Biochemist: A histidine sits beside a tryptophan on one helix of our target, a pyridoxamine 5'-phosphate oxidase family protein from Lactococcus laudensis. We start from a 64-residue helical minibinder.

Target: MSDYTESLKLMTELFGKDCEMALATAKGNVPTVRYVDTYYQDSRFYIVTDENSQKAKDILTNPHVALAIRACRFTGIAINIGHPLDASNQMIRETLIKAFEPWYFAHNDETNSQMCFIKIEVNNGIFGKEGSNNAYKVDFKNKIAEIVPAYA

Starting binder: VDFDNATPEEKVEIVQERIKEAKAAFSEGAEISDETLAELRQMVEDTGNEDAGRILRSALRDMQ

Computed backbone of the complex, before any changes:
């Protein structure tokens, strides 16, 4: 099994659940950062939010984003993929409802037209198991993985 | 009852209602100041309730 294939299995293990991550977005040259709840699947991170938020506004004109959690960090391209009840979102909505129990319905109202999903296509990442001396450095676009020291 | 004198359960209810009102206004286009977000975040922590806090922190993130 290739290092790339192993790295994808690790991504699912680490981030295929509700995670709290720092998300950096930018308006032009001015970045802002905040915590978000993410779910990872198939080289993408998903977020549930409001279109009026700064993070959602920023990605309309600058889709380049970064995510971080402890020593793990990622870059990617963020896209507002629309409302949870849009037909194209049926499958991902079911996934996110399960992943984000109990808060998905505890504070979200799907009749709110400003509710949206943000999809982040991952470009690059550095990640590893907690306590490991090694991490993967991955180019997701080109499907290249290398093993690096955990604190590189 | 005011927040500082509320029971732990009442504190959760008070902050839940304030965040619900803030989110509804925010979704309708109201701005929310950094100062207001900081106050609501502090109230969430002051509830001392880990499970409610997780939900309420998630709710606040929709406005950032």
């Amino acid at each position: 099994m290739s290092d790339y294939t192993e790295s994808l299995k690790l991504m699912t293990e680490l981030f295929g659940k509700d995670c709290e991550m720092a998300l950096a977005t930018a308006k032009g040259n001015v970045p802002t950062v905040r915590y978000v709840d993410t779910y990872y699947q198939d080289s993408r991170f998903y977020i549930v939010t409001d279109e009026n938020s700064q993070k959602a506004k920023d990605i309309l004109t600058n889709p380049h984003v970064a995510l971080a959690i402890r020593a793990c960090r990622f870059t990617g391209i963020a896209i507002n993929i629309g409302h949870p009840l849009d037909a194209s979102n049926q499958m991902i909505r079911e996934t996110l409802i399960k992943a984000f129990e109990p808060w998905y319905f505890a504070h979200n109202d799907e009749t709110n037209s400003q509710m949206c999903f943000i999809k982040i296509e991952v470009n690059n990442g550095i990640f590893g198991k907690e306590g490991s001396n090694n991490a993967y450095k991955v180019d997701f676009k080109n499907k290249i993985a290398e093993i690096v020291p955990a604190y590189a | 009852v005011d927040f500082d004198n509320a029971t732990p359960e009442e504190k959760v209810e008070i902050v839940q209602e304030r965040i619900k009102e803030a989110k509804a206004a925010f979704s309708e286009g109201a701005e929310i100041s950094d100062e207001t977000l900081a106050e609501l975040r502090q109230m969430v922590e002051d509830t001392g309730n880990e499970d409610a806090g997780r939900i309420l922190r998630s709710a606040l993130r929709d406005m950032q």

Structural biologist: Those target residues are His107 and Trp103, and the site also includes acidic Asp18, Glu20, Asp37 and Asp50. All structures and rankings here are computed, and no experiment supports them. Each mutation changes the best binder so far, the template.

Biochemist: What does R61Y do, in the third helix?

Structural biologist: Arg61 forms salt bridges with target Glu20 and Asp37 and lies against Tyr35 and Val36. The design ranks far lower, with no reliable placement. Losing those charge pairs may be too costly in this template.

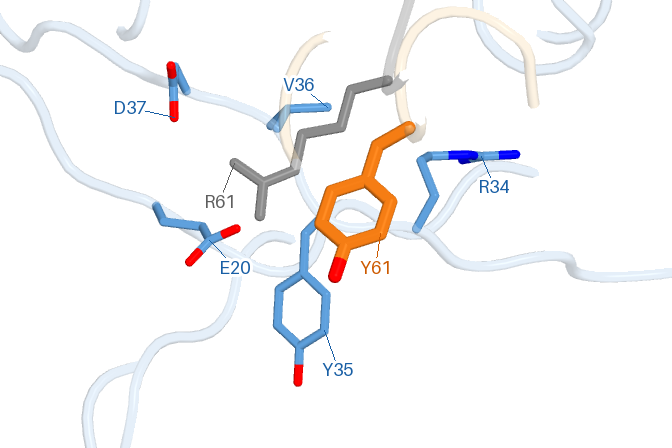
R61Y near target Glu20, Tyr35 and Asp37, with the old side chain gray, the new orange and the target blue. In every panel, a dashed line is a polar contact in that particular model; the discussion ignores those that don't recur across predictions.

Biochemist: And Q64M, at the binder's tip?

Structural biologist: Gln64 rests against target Arg34, and its backbone hydrogen-bonds to Arg34, Gln54 and Lys55. Methionine comes out far behind, and its pose is uncertain. It could make those same backbone bonds, so the contacts leave this unexplained.

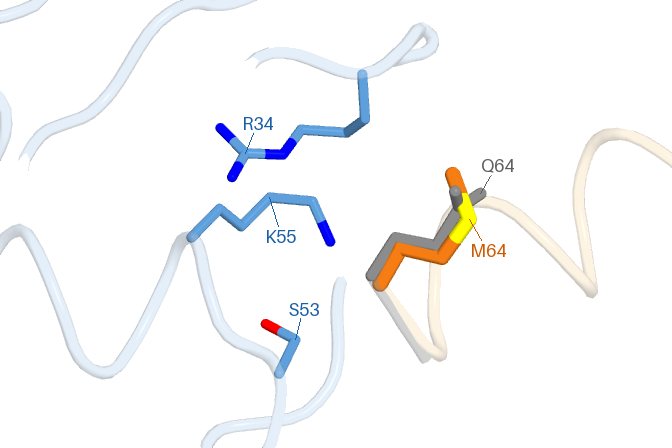
Q64M laid onto the template's pose, near target Arg34, Ser53 and Lys55.

Biochemist: What about S58I?

Structural biologist: Ser58, in the third helix, hydrogen-bonds to target Asp37 and His107 and touches Trp103. Isoleucine ranks lower. It reaches the same residues, but has no hydroxyl for those bonds, which probably matters.

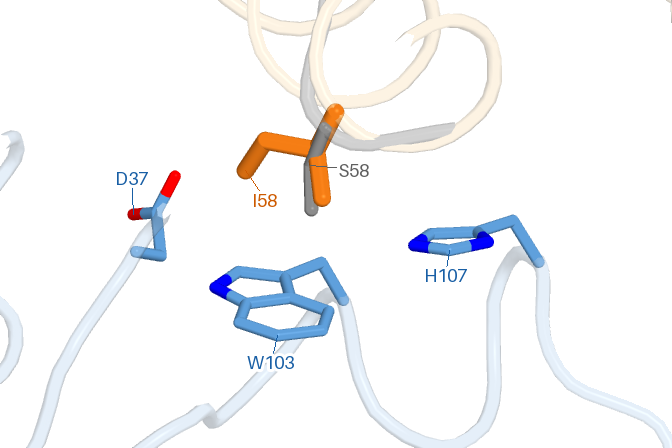
S58I among target Asp37, Trp103 and His107.

Biochemist: Next door, A59G?

Structural biologist: Ala59 sits against target His107 and hydrogen-bonds to it through the backbone. This design comes out behind. Glycine only grazes the histidine, and binder Lys23 and Ser58 lose bonds to its ring, suggesting that the methyl helps position it.

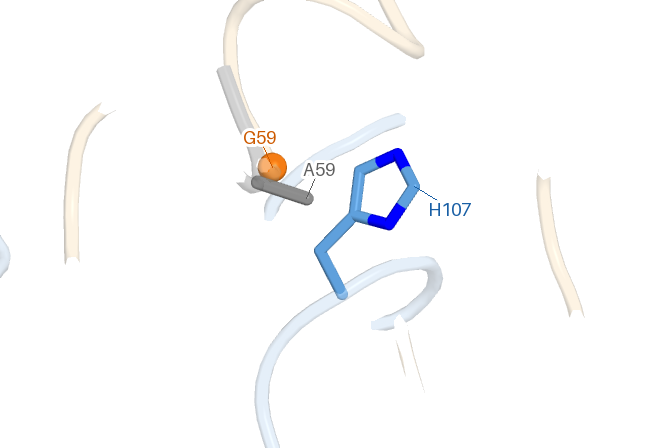
A59G beside target His107.

Biochemist: How does M63R fare?

Structural biologist: Met63, at the end of that helix, just brushes target Ser53. With arginine the design ranks far lower and cannot be placed dependably. So faint a contact hardly explains that; methionine may support the binder's own fold.

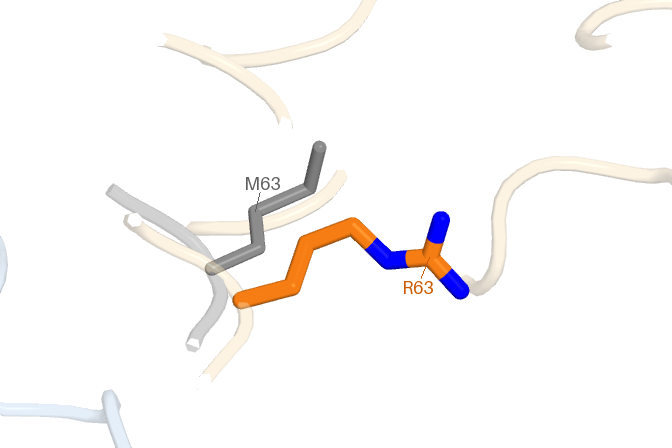
M63R, with no target residue close enough to draw.

Biochemist: Back to the alanine facing target His107: A59Q?

Structural biologist: Giving up that close contact for glutamine puts the design far behind, without a convincing pose. Taken with glycine, this suggests room for a methyl and little more.

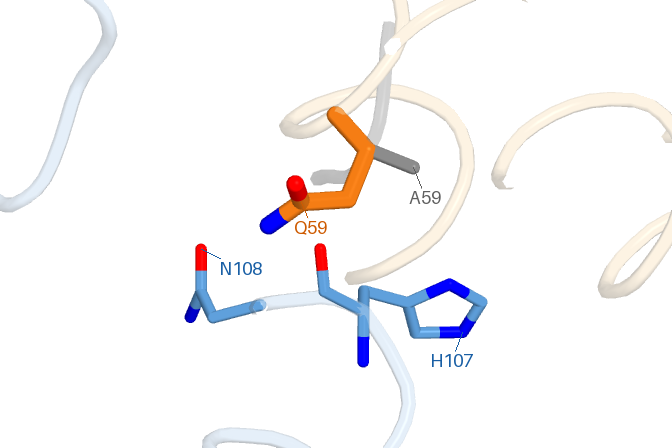
A59Q near target His107 and Asn108.

Biochemist: What of G29E, in the loop after the first helix?

Structural biologist: Gly29 skims target Asn52. The mutation ranks lower. Glutamate finds no lasting partner, and binder Arg54 loses its salt bridge to target Asp37. Perhaps the loop needs glycine's flexibility to seat the helices.

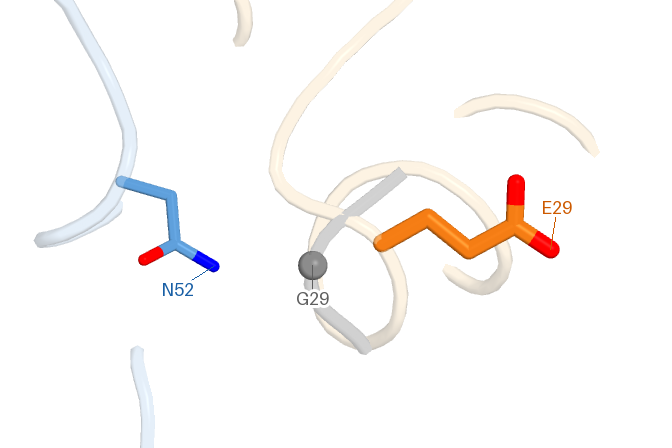
G29E near target Asn52.

Biochemist: Suppose Ser58 shrinks, with S58A?

Structural biologist: That removes the hydroxyl bonded to target Asp37 and His107, and the design comes out behind. Alanine keeps only the Trp103 contact. Since larger and smaller nonpolar residues both lose ground, the hydroxyl seems to be what counts.

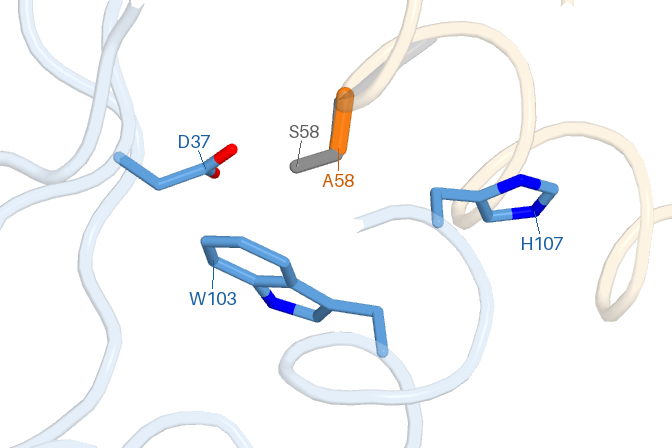
S58A with target Asp37, Trp103 and His107.

Biochemist: And I55L, a turn earlier?

Structural biologist: Ile55 nestles against target Pro102, Trp103 and Ala106. Leucine ranks about level, so the template stands. It trades Pro102 for His107, and either hydrophobic shape apparently covers this patch.

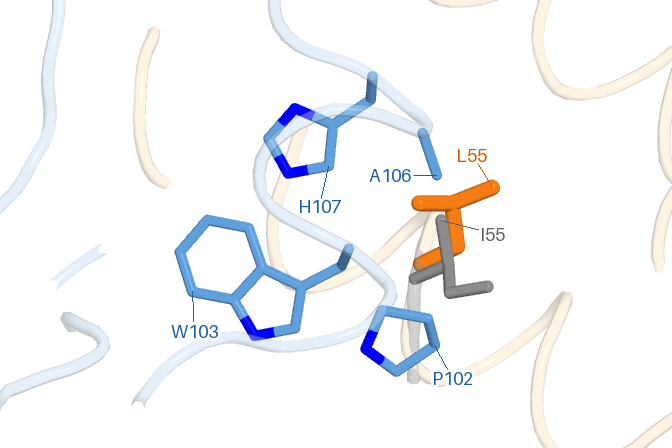
I55L against target Pro102, Trp103, Ala106 and His107.

Biochemist: What happens with S27N, in the first helix?

Structural biologist: Ser27 hydrogen-bonds to target Asp50 and Asn112, and through its backbone to Asn52. The prediction is essentially a tie, and serine stays. Asparagine keeps the backbone bond and leans on Asn112 and Gln114, perhaps offsetting the lost bonds.

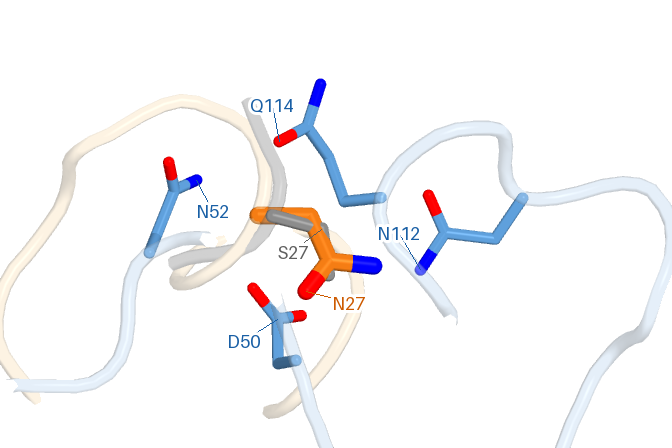
S27N near target Asp50, Asn52, Asn112 and Gln114.

Biochemist: How about R54K?

Structural biologist: Arg54, in the third helix, forms salt bridges with target Asp18 and Asp37. Lysine ranks higher, and this design becomes the template. Lys54 itself holds no persistent contact, but in the first helix Gln16 now meets target Ala106, while Lys20 bonds to the target's Phe105 backbone and touches His107. That may contribute, though the tied I55L design gains similar contacts.

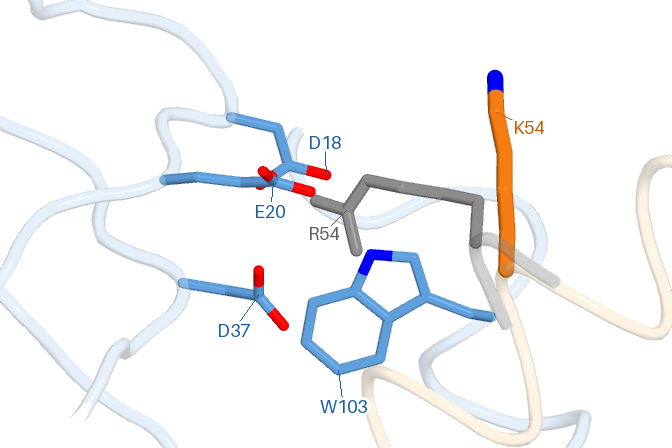
R54K near target Asp18, Glu20, Asp37 and Trp103.

Biochemist: With Lys54 in place, what does R57Y do?

Structural biologist: Arg57, a turn further along, makes only glancing contact with target Glu20. Tyrosine falls far behind, leaving the pose unresolved. Positive charge near this acidic patch may matter even without close contact.

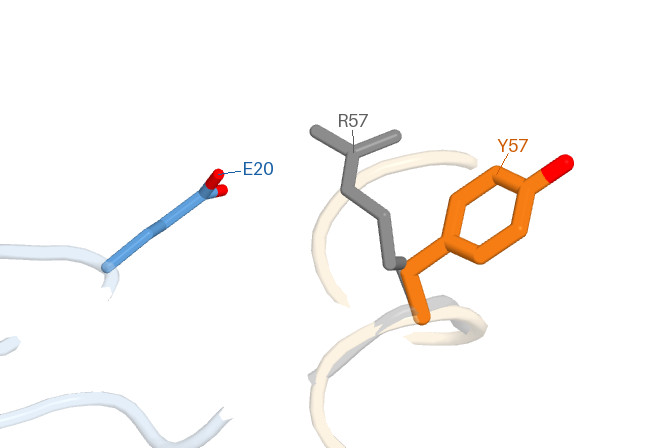
R57Y laid onto the template's pose, near target Glu20.

Biochemist: And F26L?

Structural biologist: Phe26, in the first helix, covers target Asp50, Asn52 and Ser53, with a backbone bond to Asn52. The design ranks much lower. Leucine misses Ser53, the new contacts of binder Gln16 and Lys20 vanish, and binder Asp62 approaches the like-charged target Asp37. The broad ring probably helps orient the binder.

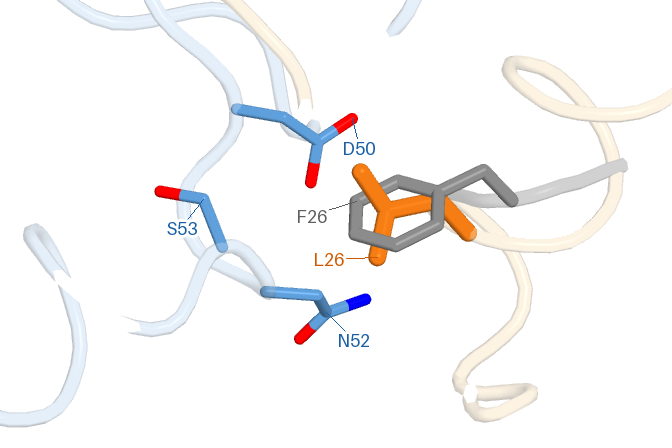
F26L against target Asp50, Asn52 and Ser53.

Biochemist: What about K23F, on the same helix?

Structural biologist: In this template Lys23 hydrogen-bonds to target Asn108 and to both the backbone and ring of His107. Phenylalanine comes out far behind. It lies against Asp50 and His107 but cannot donate those bonds, a likely reason for the drop.

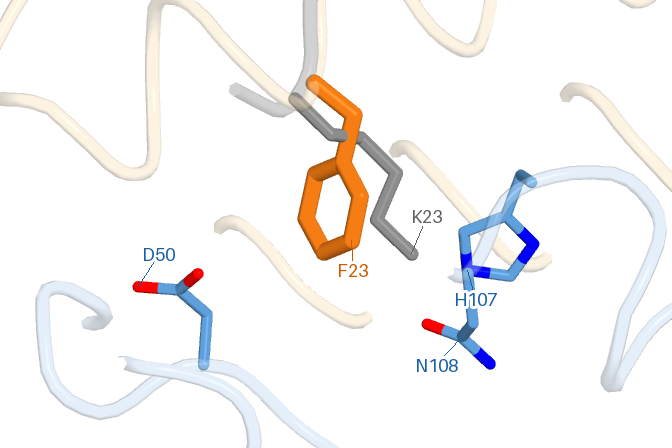
K23F near target Asp50, His107 and Asn108.

Biochemist: R61Y comes up again, now alongside Lys54. How does it do?

Structural biologist: Arg61 still pairs with target Glu20 and Asp37 and touches Tyr35. This time tyrosine comes out ahead in the prediction and joins the template. It hydrogen-bonds to Glu20, spreads across Tyr35, Val36 and Asp37, and keeps a backbone bond to target Lys55, although binder Ser58 lets go of Asp37. Only R54K separates this design from the earlier R61Y, so the ring's value appears to depend on position 54; the contacts don't show why.

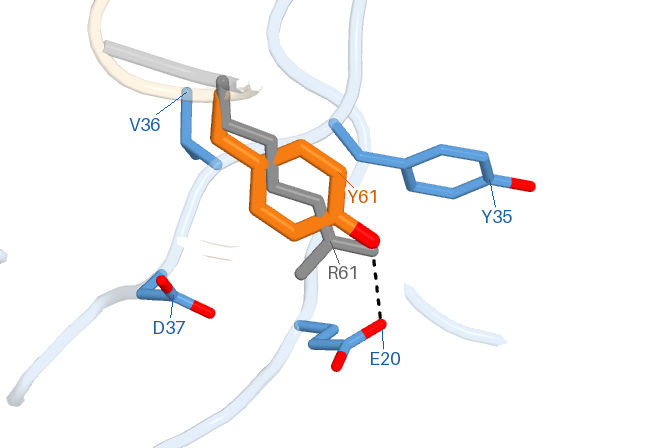
R61Y with target Glu20, Tyr35, Val36 and Asp37.

Biochemist: What does its neighbour's mutation, D62T, do?

Structural biologist: Asp62 touches target Thr49, and its backbone bonds to Thr49, Asp50 and Lys55. The ranking hardly moves, so aspartate remains. Threonine retains only the Thr49 contacts, suggesting that the negative charge is dispensable.

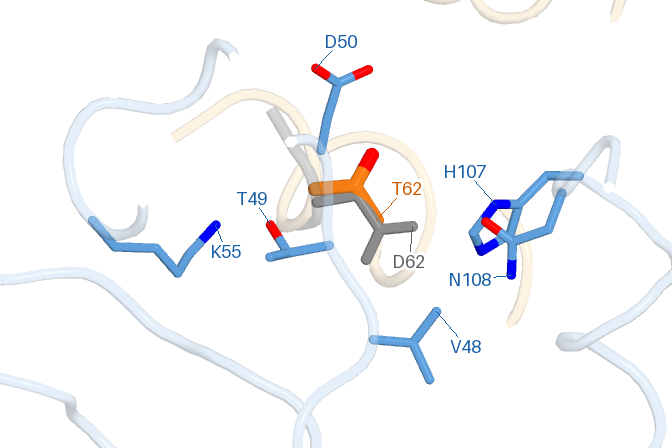
D62T near target Thr49, Asp50 and Lys55.

Biochemist: And L37F, in the second helix?

Structural biologist: Leu37 has no regular contact with the target. Phenylalanine ranks far lower. It stays off the target too, yet binder Gln16 and Lys20 lose their contacts. The larger ring may disturb how the binder's helices fit together.

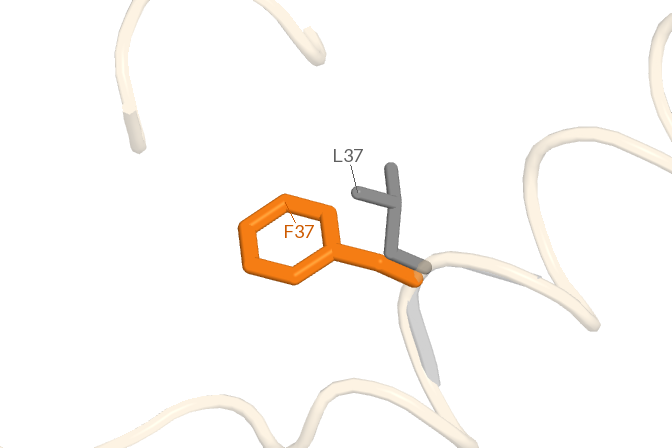
L37F with the old binder laid onto the new pose and no target residue close enough to draw.

Biochemist: What about K54D?

Structural biologist: In the current template Lys54 forms a salt bridge with target Asp18 and rests against Trp103. Aspartate comes out far behind, with no trustworthy pose. It would bring negative charge to an acidic patch, so repulsion is plausible.

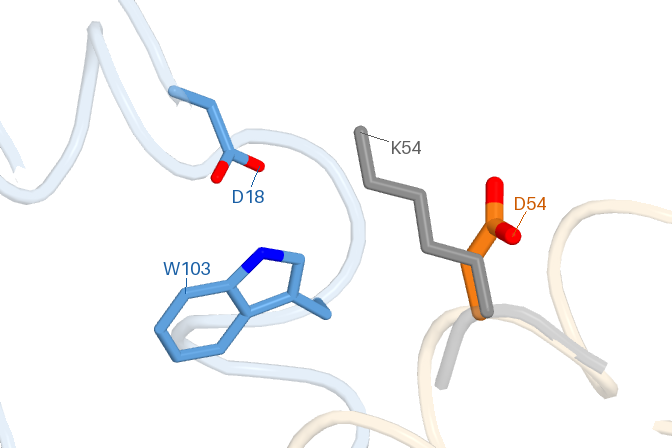
K54D laid onto the template's pose, near target Asp18 and Trp103.

Biochemist: Which design is best overall?

Structural biologist: The one carrying R54K and R61Y. It ranks far higher than the start, with a confidently predicted interface.

Final binder: VDFDNATPEEKVEIVQERIKEAKAAFSEGAEISDETLAELRQMVEDTGNEDAGKILRSALYDMQ

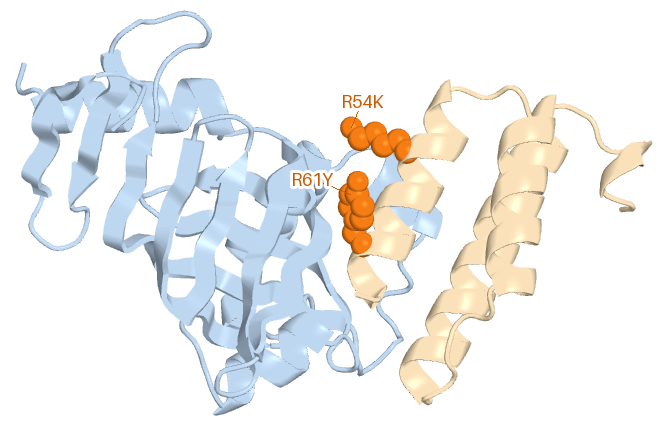
The final complex, with the target pale blue, the binder pale orange and the side chains that differ from the start as orange spheres.

Biochemist: So what does this target want from a binder?

Structural biologist: Around target His107, the predictions favor a hydrogen-bond donor like Lys23, a small hydroxyl at 58 and alanine at 59, with isoleucine or leucine at 55 covering Trp103 and Ala106. Binder Gln16 and Lys20 extend that contact along the target's helix. Over the target's Asp50 to Ser53, they favor the ring of Phe26, with serine or asparagine at 27.

Facing target Asp18 and Glu20, they favor positive Lys54 and Arg57. Tyrosine at 61 suits the strand from Tyr35 to Asp37, but is favored only with Lys54 present. Aspartate or threonine serves at 62, and Gln64 is best retained against target Arg34.

They disfavor negative charge at 54, nonpolar replacements at 23 or 58, and either glycine or glutamine at 59. Binder Gly29, Leu37 and Met63 also warrant caution: they make little or no contact with the target, yet the change tried at each ranks lower.